Q: The target is the Hda lid domain-containing protein from Neisseriaceae: MIKHAKTTYNKPVYHPSECRTVNQLIFDFAAHDYPSFDKFLGTENAELVYVLRHKHGQFIYVWGEEGAGKSHLLQAWVAQALEAGKNAAYIDAASMPLTDAAFEAEYLAVDQVEKLGNEEQALLFSIFNRFRNSGKGFLLLGSEYTPQQLVIREDLRTRMAYCLVYEVKPLTDQEKIDALASMAAARQVTVDSEIFEYLLKHWRRDMDSLMMMLDTLDNYAVTMGKRITLPLLRQLLKQQETQ

The starting minibinder is: QAHLIVNFYPTLQKLYKLTQDEKEKVPEGSDDWKTYSYFQKRILEYPAILFKNSRISQELIDEIKKFILEAQNYL

In silico complex, binder last:
């Protein structure tokens, strides 16, 4: 048990026997879905991947539409730093507050920076200054918006000028198909590429939805002992549409 | 090991957000409110511990997993 010496706290009483909350499994610890640069297939993003892998630039800002791979790139960048024995962290500002603990990072990734509150923006400004002045520390920022489009404090905006700015271009349909085929192969699930082509054309185009469908098809194939075929897929999608 | 730590970040952040959503539905100072606040405080401590400890023990990994399941079941 890790000790709690860093915090002075009065633990509240809680009621574990009366769990009234969500019945959904929130977390999956399966290890086969690690974000890495090797799993990132965006060929139009090769310069960005090269820059991130080789740490060219102390301050980097990536922007692009949802589902383009920003979170994958930020998490892969953090994983690379951790593998090298560096202090590194990934913070999604939409989910959790940025706190003073971020100063301990040598490699700090902040996703969805447009979601930072006013105090968090002031903190990020201070982090920029410390990293710039010491020449130590690396900052990778992600957003749907360019730095010019951000609605942020003017002091923080002046620090965005330190960043090398890259667009994360969306994966092509072929790149999405190749990624899904690779993931299916890693799970030892036989899925013809026409299945992924059909999903992209007739269902959804974002990688998160496509990956969830792959999980669904995988579970079905295991449970029923059947191969995944286009007629079966059409039946499953039809059932989801009527319900 | 590094890949495990990277997966903990999104998981802890999702748990923080879900906890915040439930915390907003209950009166401030209630037993549930205090429990949610405790979970959030624990969640915020783990990044600092993970930062300073580029090598983490299996015991810490198991502790974090156990905490995540405990909090999830409470929610």

All structures and binding effects discussed here are computed predictions, not laboratory measurements.

What does E59D do to the binder?

A: It is predicted to be neutral. Glu59, in the binder's third helix, has no stable contact with the target, and neither does the shorter aspartate. The binder's position shifts, but the edit keeps the charge and adds no interaction of its own. The starting design remains the parent sequence.

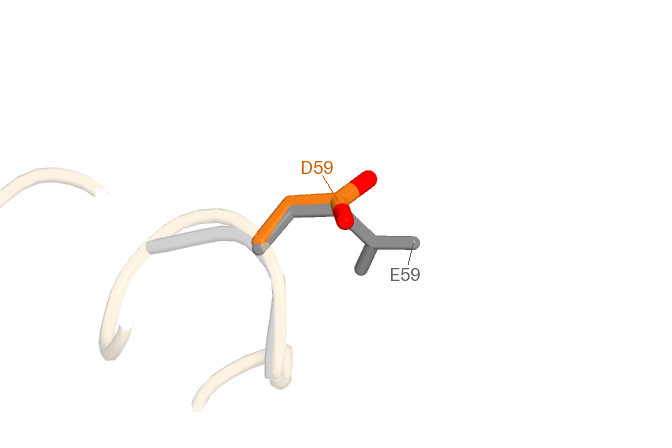
E59D, with the old binder overlaid on the new pose, the old side chain gray and the new one orange; target residues, blue in close-ups, are too distant to appear here. Throughout, dashed lines are the polar contacts of just the one model drawn; the text follows the consensus of the predictions, so the two can differ.

Q: What about L4M, in the first helix?

A: This mutant comes out level in the prediction and is not kept. Leu4 grazes the target's Tyr34, while methionine grazes the target's Phe29 instead. One marginal hydrophobic contact seems to be worth about as much as the other.

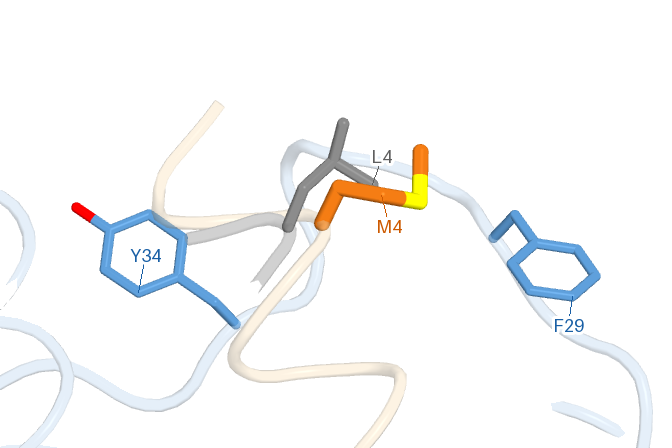
L4M beside target Phe29 and Tyr34.

Q: How does K17L fare, further along that helix?

A: The edit is predicted to be harmless, but no improvement. Lysine and leucine both rest against the target's Ser95, which suggests that the contact needs no positive charge. The binder moves and its Phe51 picks up target Asn87, without net benefit. Lys17 stays.

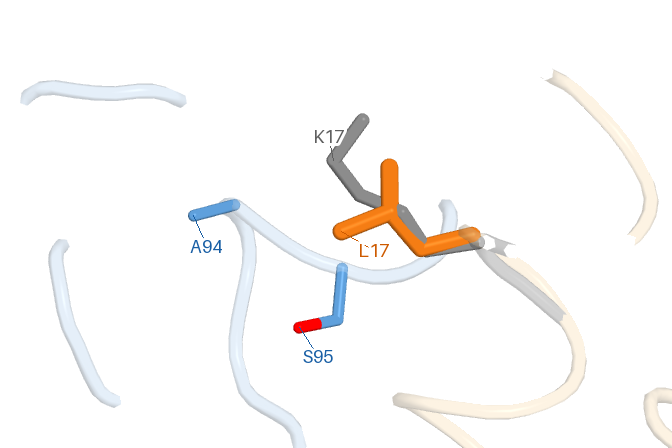
K17L near target Ala94 and Ser95, with the old binder overlaid on the new pose.

Q: And K34Y, in the second helix?

A: It is predicted to be strongly deleterious and is discarded. Lys34 has no lasting contact with the target, and the mutant cannot be placed on the target reliably, so the contacts do not explain the loss.

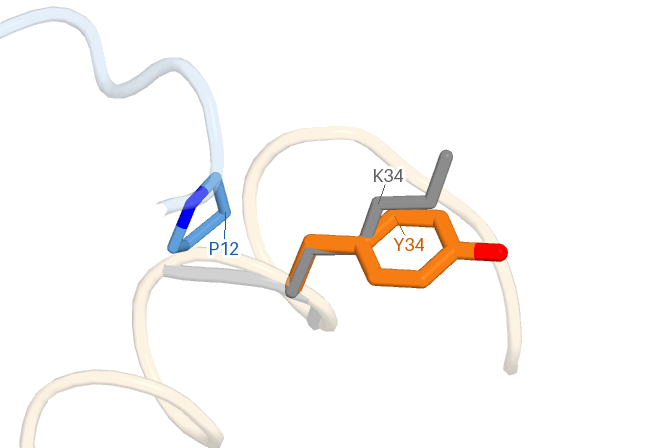
K34Y overlaid on the parent's pose, near target Pro12.

Q: What happens with K65V, in the third helix?

A: It is predicted to weaken binding, so Lys65 stays. The long lysine side chain lies against the target's Phe29, and valine loses that contact, probably for lack of reach. The binder shifts, and its Thr11 leaves target Phe27. Binder Asn7 now meets target Phe29 and His32, and binder Lys14 forms a salt bridge with target Asp28, but these gains apparently do not compensate.

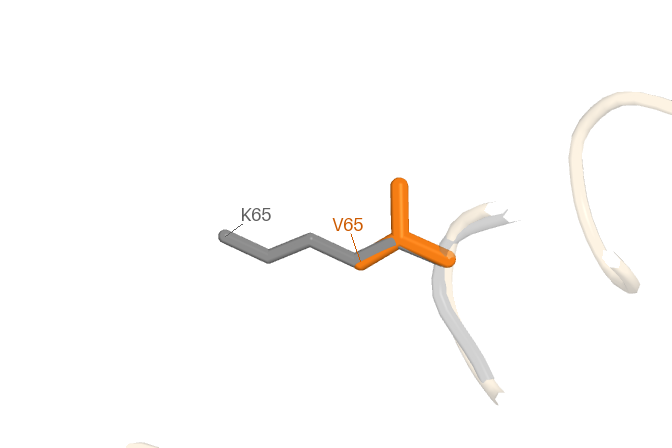
K65V, with the old binder overlaid on the new pose and no target residue near enough to draw.

Q: What does A48R do in the second helix?

A: The predicted effect is positive. Ala48 only brushes the target's Ala101. Arginine lies against target Ala101 and Glu104 and forms salt bridges with Asp100 and Glu104. A long, positively charged side chain seems to suit this acidic stretch of target helix, reaching carboxylates that a methyl group cannot use. This mutant becomes the parent sequence.

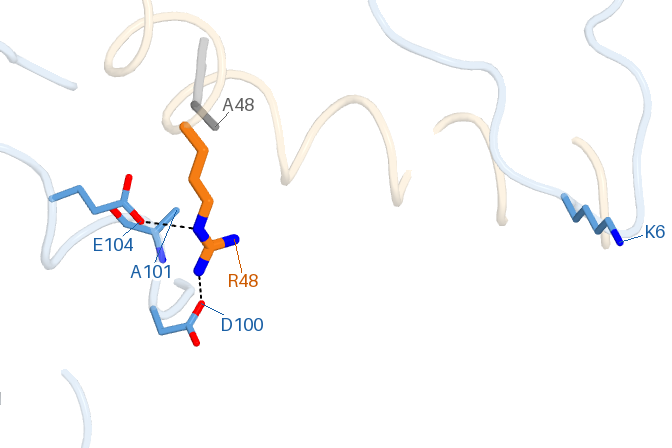
A48R with target Asp100, Ala101 and Glu104.

Q: On that background, what about T11D in the first helix?

A: It comes out behind in the prediction and is dropped. Thr11 sits against the target's Phe27, whereas aspartate only skims target Phe29. A carboxylate is costly to take out of water and is probably a poor partner for these rings. The binder also shifts: its Ala2 loses target Glu83, and its Tyr9 loses both the hydrogen bond to the backbone of target Ala88 and the contact with Tyr90.

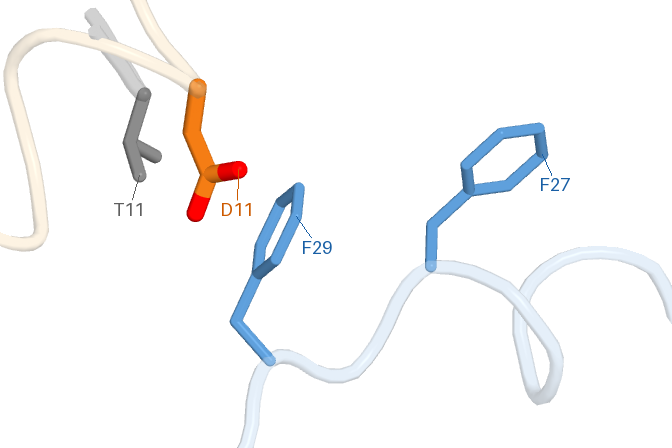
T11D beside target Phe27 and Phe29.

Q: How does Y16T compare, in the same helix?

A: It is predicted to be very harmful. The ring of Tyr16 covers Met96 and Pro97 in a target loop, and with threonine no reliable bound arrangement emerges. The likely reason is that a small, branched side chain cannot replace a broad aromatic face against these nonpolar residues. Tyr16 is retained.

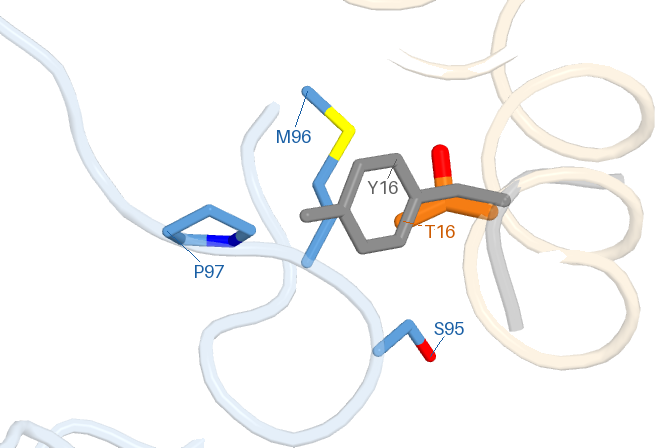
Y16T overlaid on the parent's pose, with target Ser95, Met96 and Pro97.

Q: What is the effect of P10I?

A: The edit is predicted to strengthen binding. Pro10, within the first helix, hardly reaches the target's Gln75. Isoleucine fits against both Gln75 and Tyr90 of the target, and as the binder resettles, its Leu4 meets target Phe29. The added nonpolar surface may be responsible, and replacing proline also restores a backbone NH that could steady the helix. The parent sequence now carries P10I/A48R.

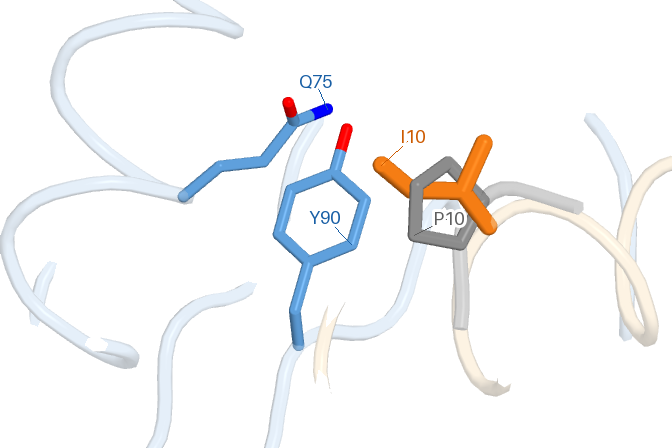
P10I with target Gln75 and Tyr90.

Q: And H3R, near the start of that helix?

A: Predicted binding is essentially unchanged. In the current parent, His3 makes only glancing contact with target Tyr34, Pro35, Ala79 and Glu83, and arginine finds no stable partner. As the binder shifts, its Arg48 regains a salt bridge to target Glu104, while its Phe51 trades target Ile91, Ala101 and Ala102 for Asn87. These changes may offset one another, and the edit is not adopted.

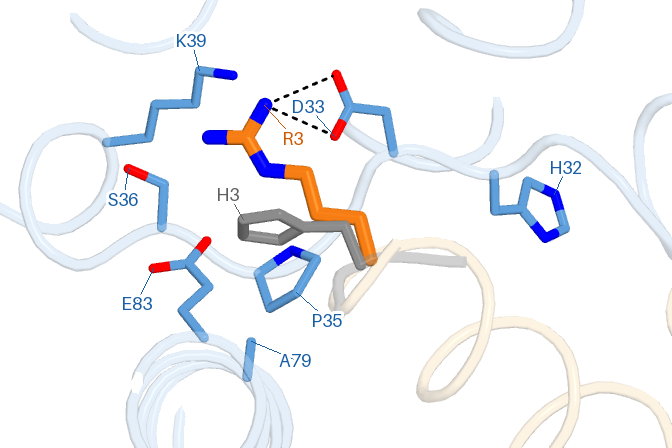
H3R with nearby target residues, including Pro35, Ala79 and Glu83.

Q: What about S54T, in the loop after the second helix?

A: It is predicted to be neutral, so Ser54 remains. Serine touches the target's Gly85 and Lys86 and hydrogen-bonds to the Gly85 backbone. Threonine keeps both contacts but not the bond, and in the shifted complex some other contacts go, including the backbone hydrogen bond from binder Lys52 to target Asn87. These bonds appear dispensable.

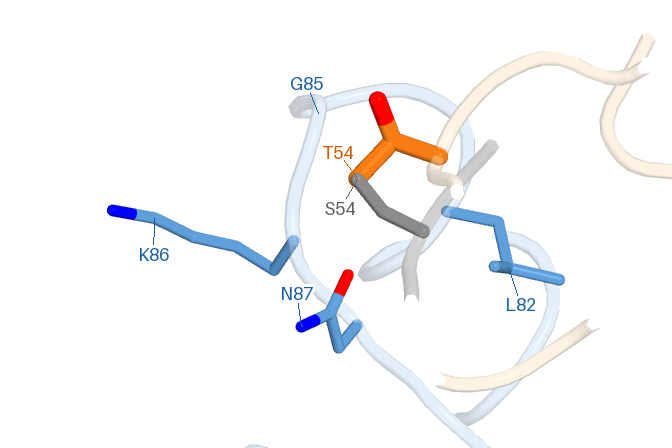
S54T near target Leu82, Gly85, Lys86 and Asn87.

Q: Returning to binder position 11, how does T11W do?

A: This mutant ties with the parent sequence in the prediction and is set aside. Thr11 now touches both Phe27 and Phe29 of the target, and so does tryptophan. However, the binder moves, its Leu4 and Phe8 lose target Phe29, and its Ile10 loses target Tyr90. Taken with T11D, this suggests that the site tolerates bulk better than negative charge, without rewarding it.

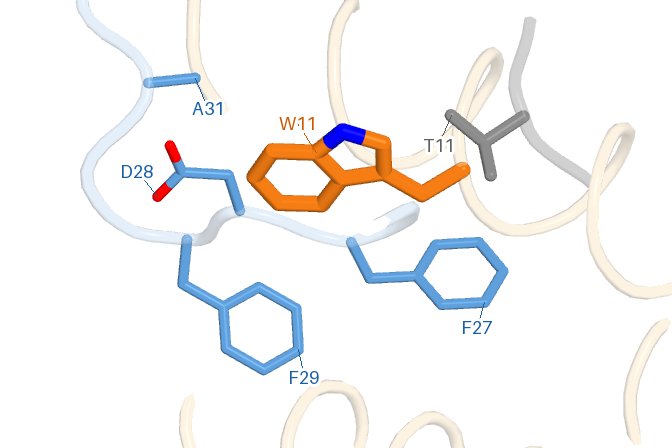
T11W among target Phe27, Asp28, Phe29 and Ala31.

Q: What does K17I do?

A: The predicted effect is negligible, and the parent sequence stands. Lysine's contact with target Ser95 gives way to a light touch on Ala94 and Ser95, and binder Leu4 loses target Phe29. As with leucine, a hydrophobic side chain seems to gain little from these small loop residues.

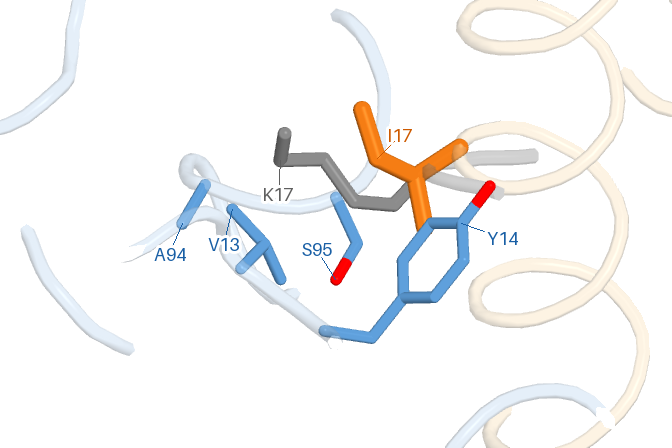
K17I with target Val13, Tyr14, Ala94 and Ser95.

Q: And R42W, in the second helix?

A: It comes out far behind in the prediction and is rejected. Neither arginine nor tryptophan holds a contact with the target, so the damage looks indirect. The binder shifts, its Leu4 and Phe8 leave target Phe29, and its Tyr9 loses the hydrogen bond to target Ala88. New contacts of binder Gln13 with target Asp92 and binder Phe39 with target Ala5 do not rescue it. Why it moves is unclear.

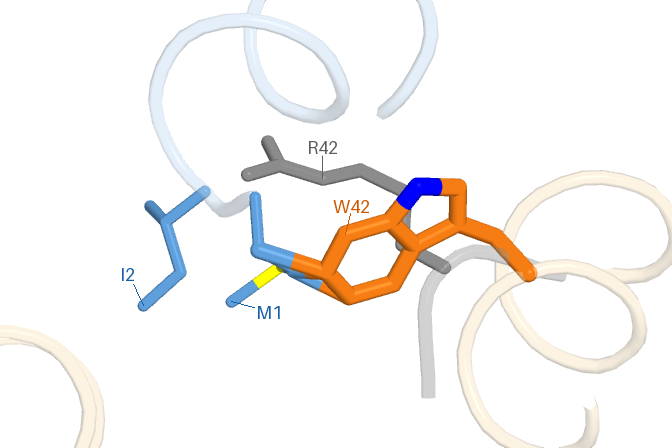
R42W near target Met1 and Ile2, with the old binder overlaid on the new pose.

Q: How does Q13K fare, in the first helix?

A: It is predicted to weaken binding greatly. Gln13 hydrogen-bonds to the backbone of Tyr90 and Asp92 in a target strand, while resting against Ile91 and Met96. Lysine still touches this region and forms a salt bridge with target Asp92, but both backbone bonds disappear. The binder shifts too, separating its Ile10 from target Tyr90 and loosening its Ser54 contacts. Glutamine's amide can both donate and accept hydrogen bonds, whereas lysine's amino group only donates, which probably explains why the charge pair is no substitute. Gln13 stays.

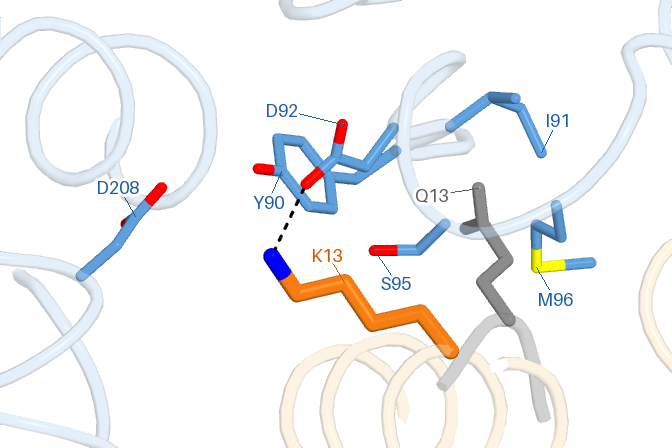
Q13K with target Tyr90, Ile91, Asp92, Ser95 and Met96.

Q: What about L44S, in the second helix?

A: The edit is predicted to be harmless, though it is not carried forward. Leu44 lies against target Met96 and Pro97, while serine only grazes Met96. Nearby contacts rearrange, with some lost, but binder Arg48 and Lys52 both gain salt bridges to target Glu104, which may compensate. Leu44 seems to matter less than binder Tyr16, which covers the same target residues.

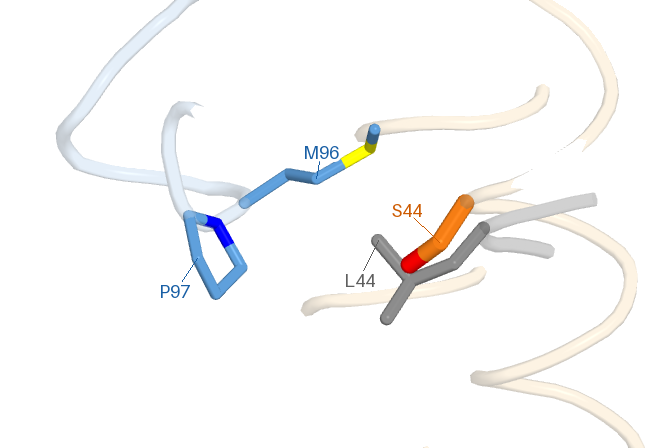
L44S beside target Met96 and Pro97.

Q: What happens with F51Y, in that same helix?

A: It is predicted to be beneficial and joins the parent sequence. Both rings nestle against target Ala89, Ile91, Ala101 and Ala102, so tyrosine preserves the fit to this nonpolar patch. Binder Tyr9 gains contact with target Ala88, while binder Arg48 loses target Ala101. No hydrogen bond to the target appears for the added hydroxyl, so the contacts do not clearly explain the gain.

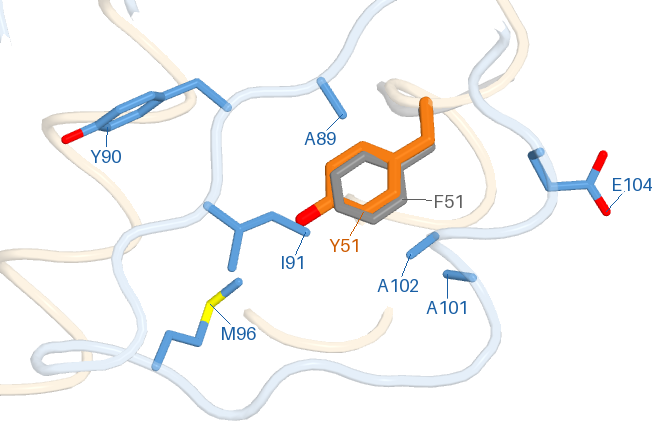
F51Y with surrounding target residues, including Ala89, Ile91, Ala101 and Ala102.

Q: And L18K, in the first helix?

A: The prediction is neutral, and Leu18 is kept. Leucine touches the target's Ile26, while lysine has no persistent partner. That hydrophobic contact apparently contributes little.

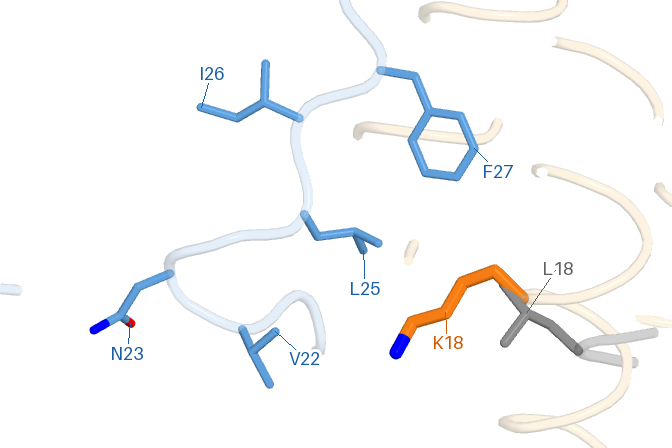
L18K near target Leu25, Ile26 and Phe27.

Q: Which design is best overall?

A: The P10I/A48R/F51Y mutant, which comes out far ahead of the starting design in the prediction and has a confidently modelled interface. Its sequence is: QAHLIVNFYITLQKLYKLTQDEKEKVPEGSDDWKTYSYFQKRILEYPRILYKNSRISQELIDEIKKFILEAQNYL

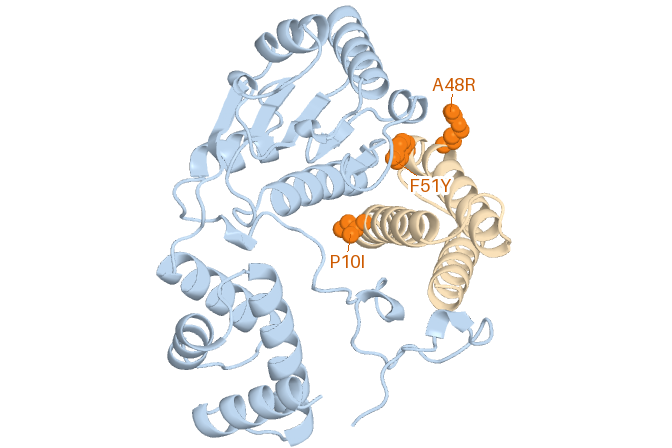
The final complex, with the target pale blue, the binder pale orange and the side chains from P10I/A48R/F51Y as orange spheres.

Q: What does this target want from a binder?

A: The predictions favor a first helix anchored along the target strand from Ala88 to Asp92. Binder Gln13 supplies an amide for backbone hydrogen bonds, and binder Tyr9 bonds to the same strand, although no mutant tests it directly. Beside them, the predictions prefer isoleucine to proline at position 10, against target Gln75 and Tyr90, and favor an aromatic ring at 16, over target Met96 and Pro97.

On the binder's second helix, they favor arginine at 48, facing target Asp100, and tyrosine at 51, on the nonpolar patch around target Ile91. The target's Phe27 and Phe29 appear best served by an uncharged residue at binder position 11 and a long side chain at 65.

The edits tried at binder positions 3, 4, 17, 18, 44, 54 and 59 make little predicted difference. The predictions argue against trading Gln13's backbone bonds for a salt bridge, shrinking Tyr16 or Lys65, and placing aspartate at 11. They also disfavor tyrosine at 34 and tryptophan at 42, so a binder residue without a target contact is not necessarily free to change.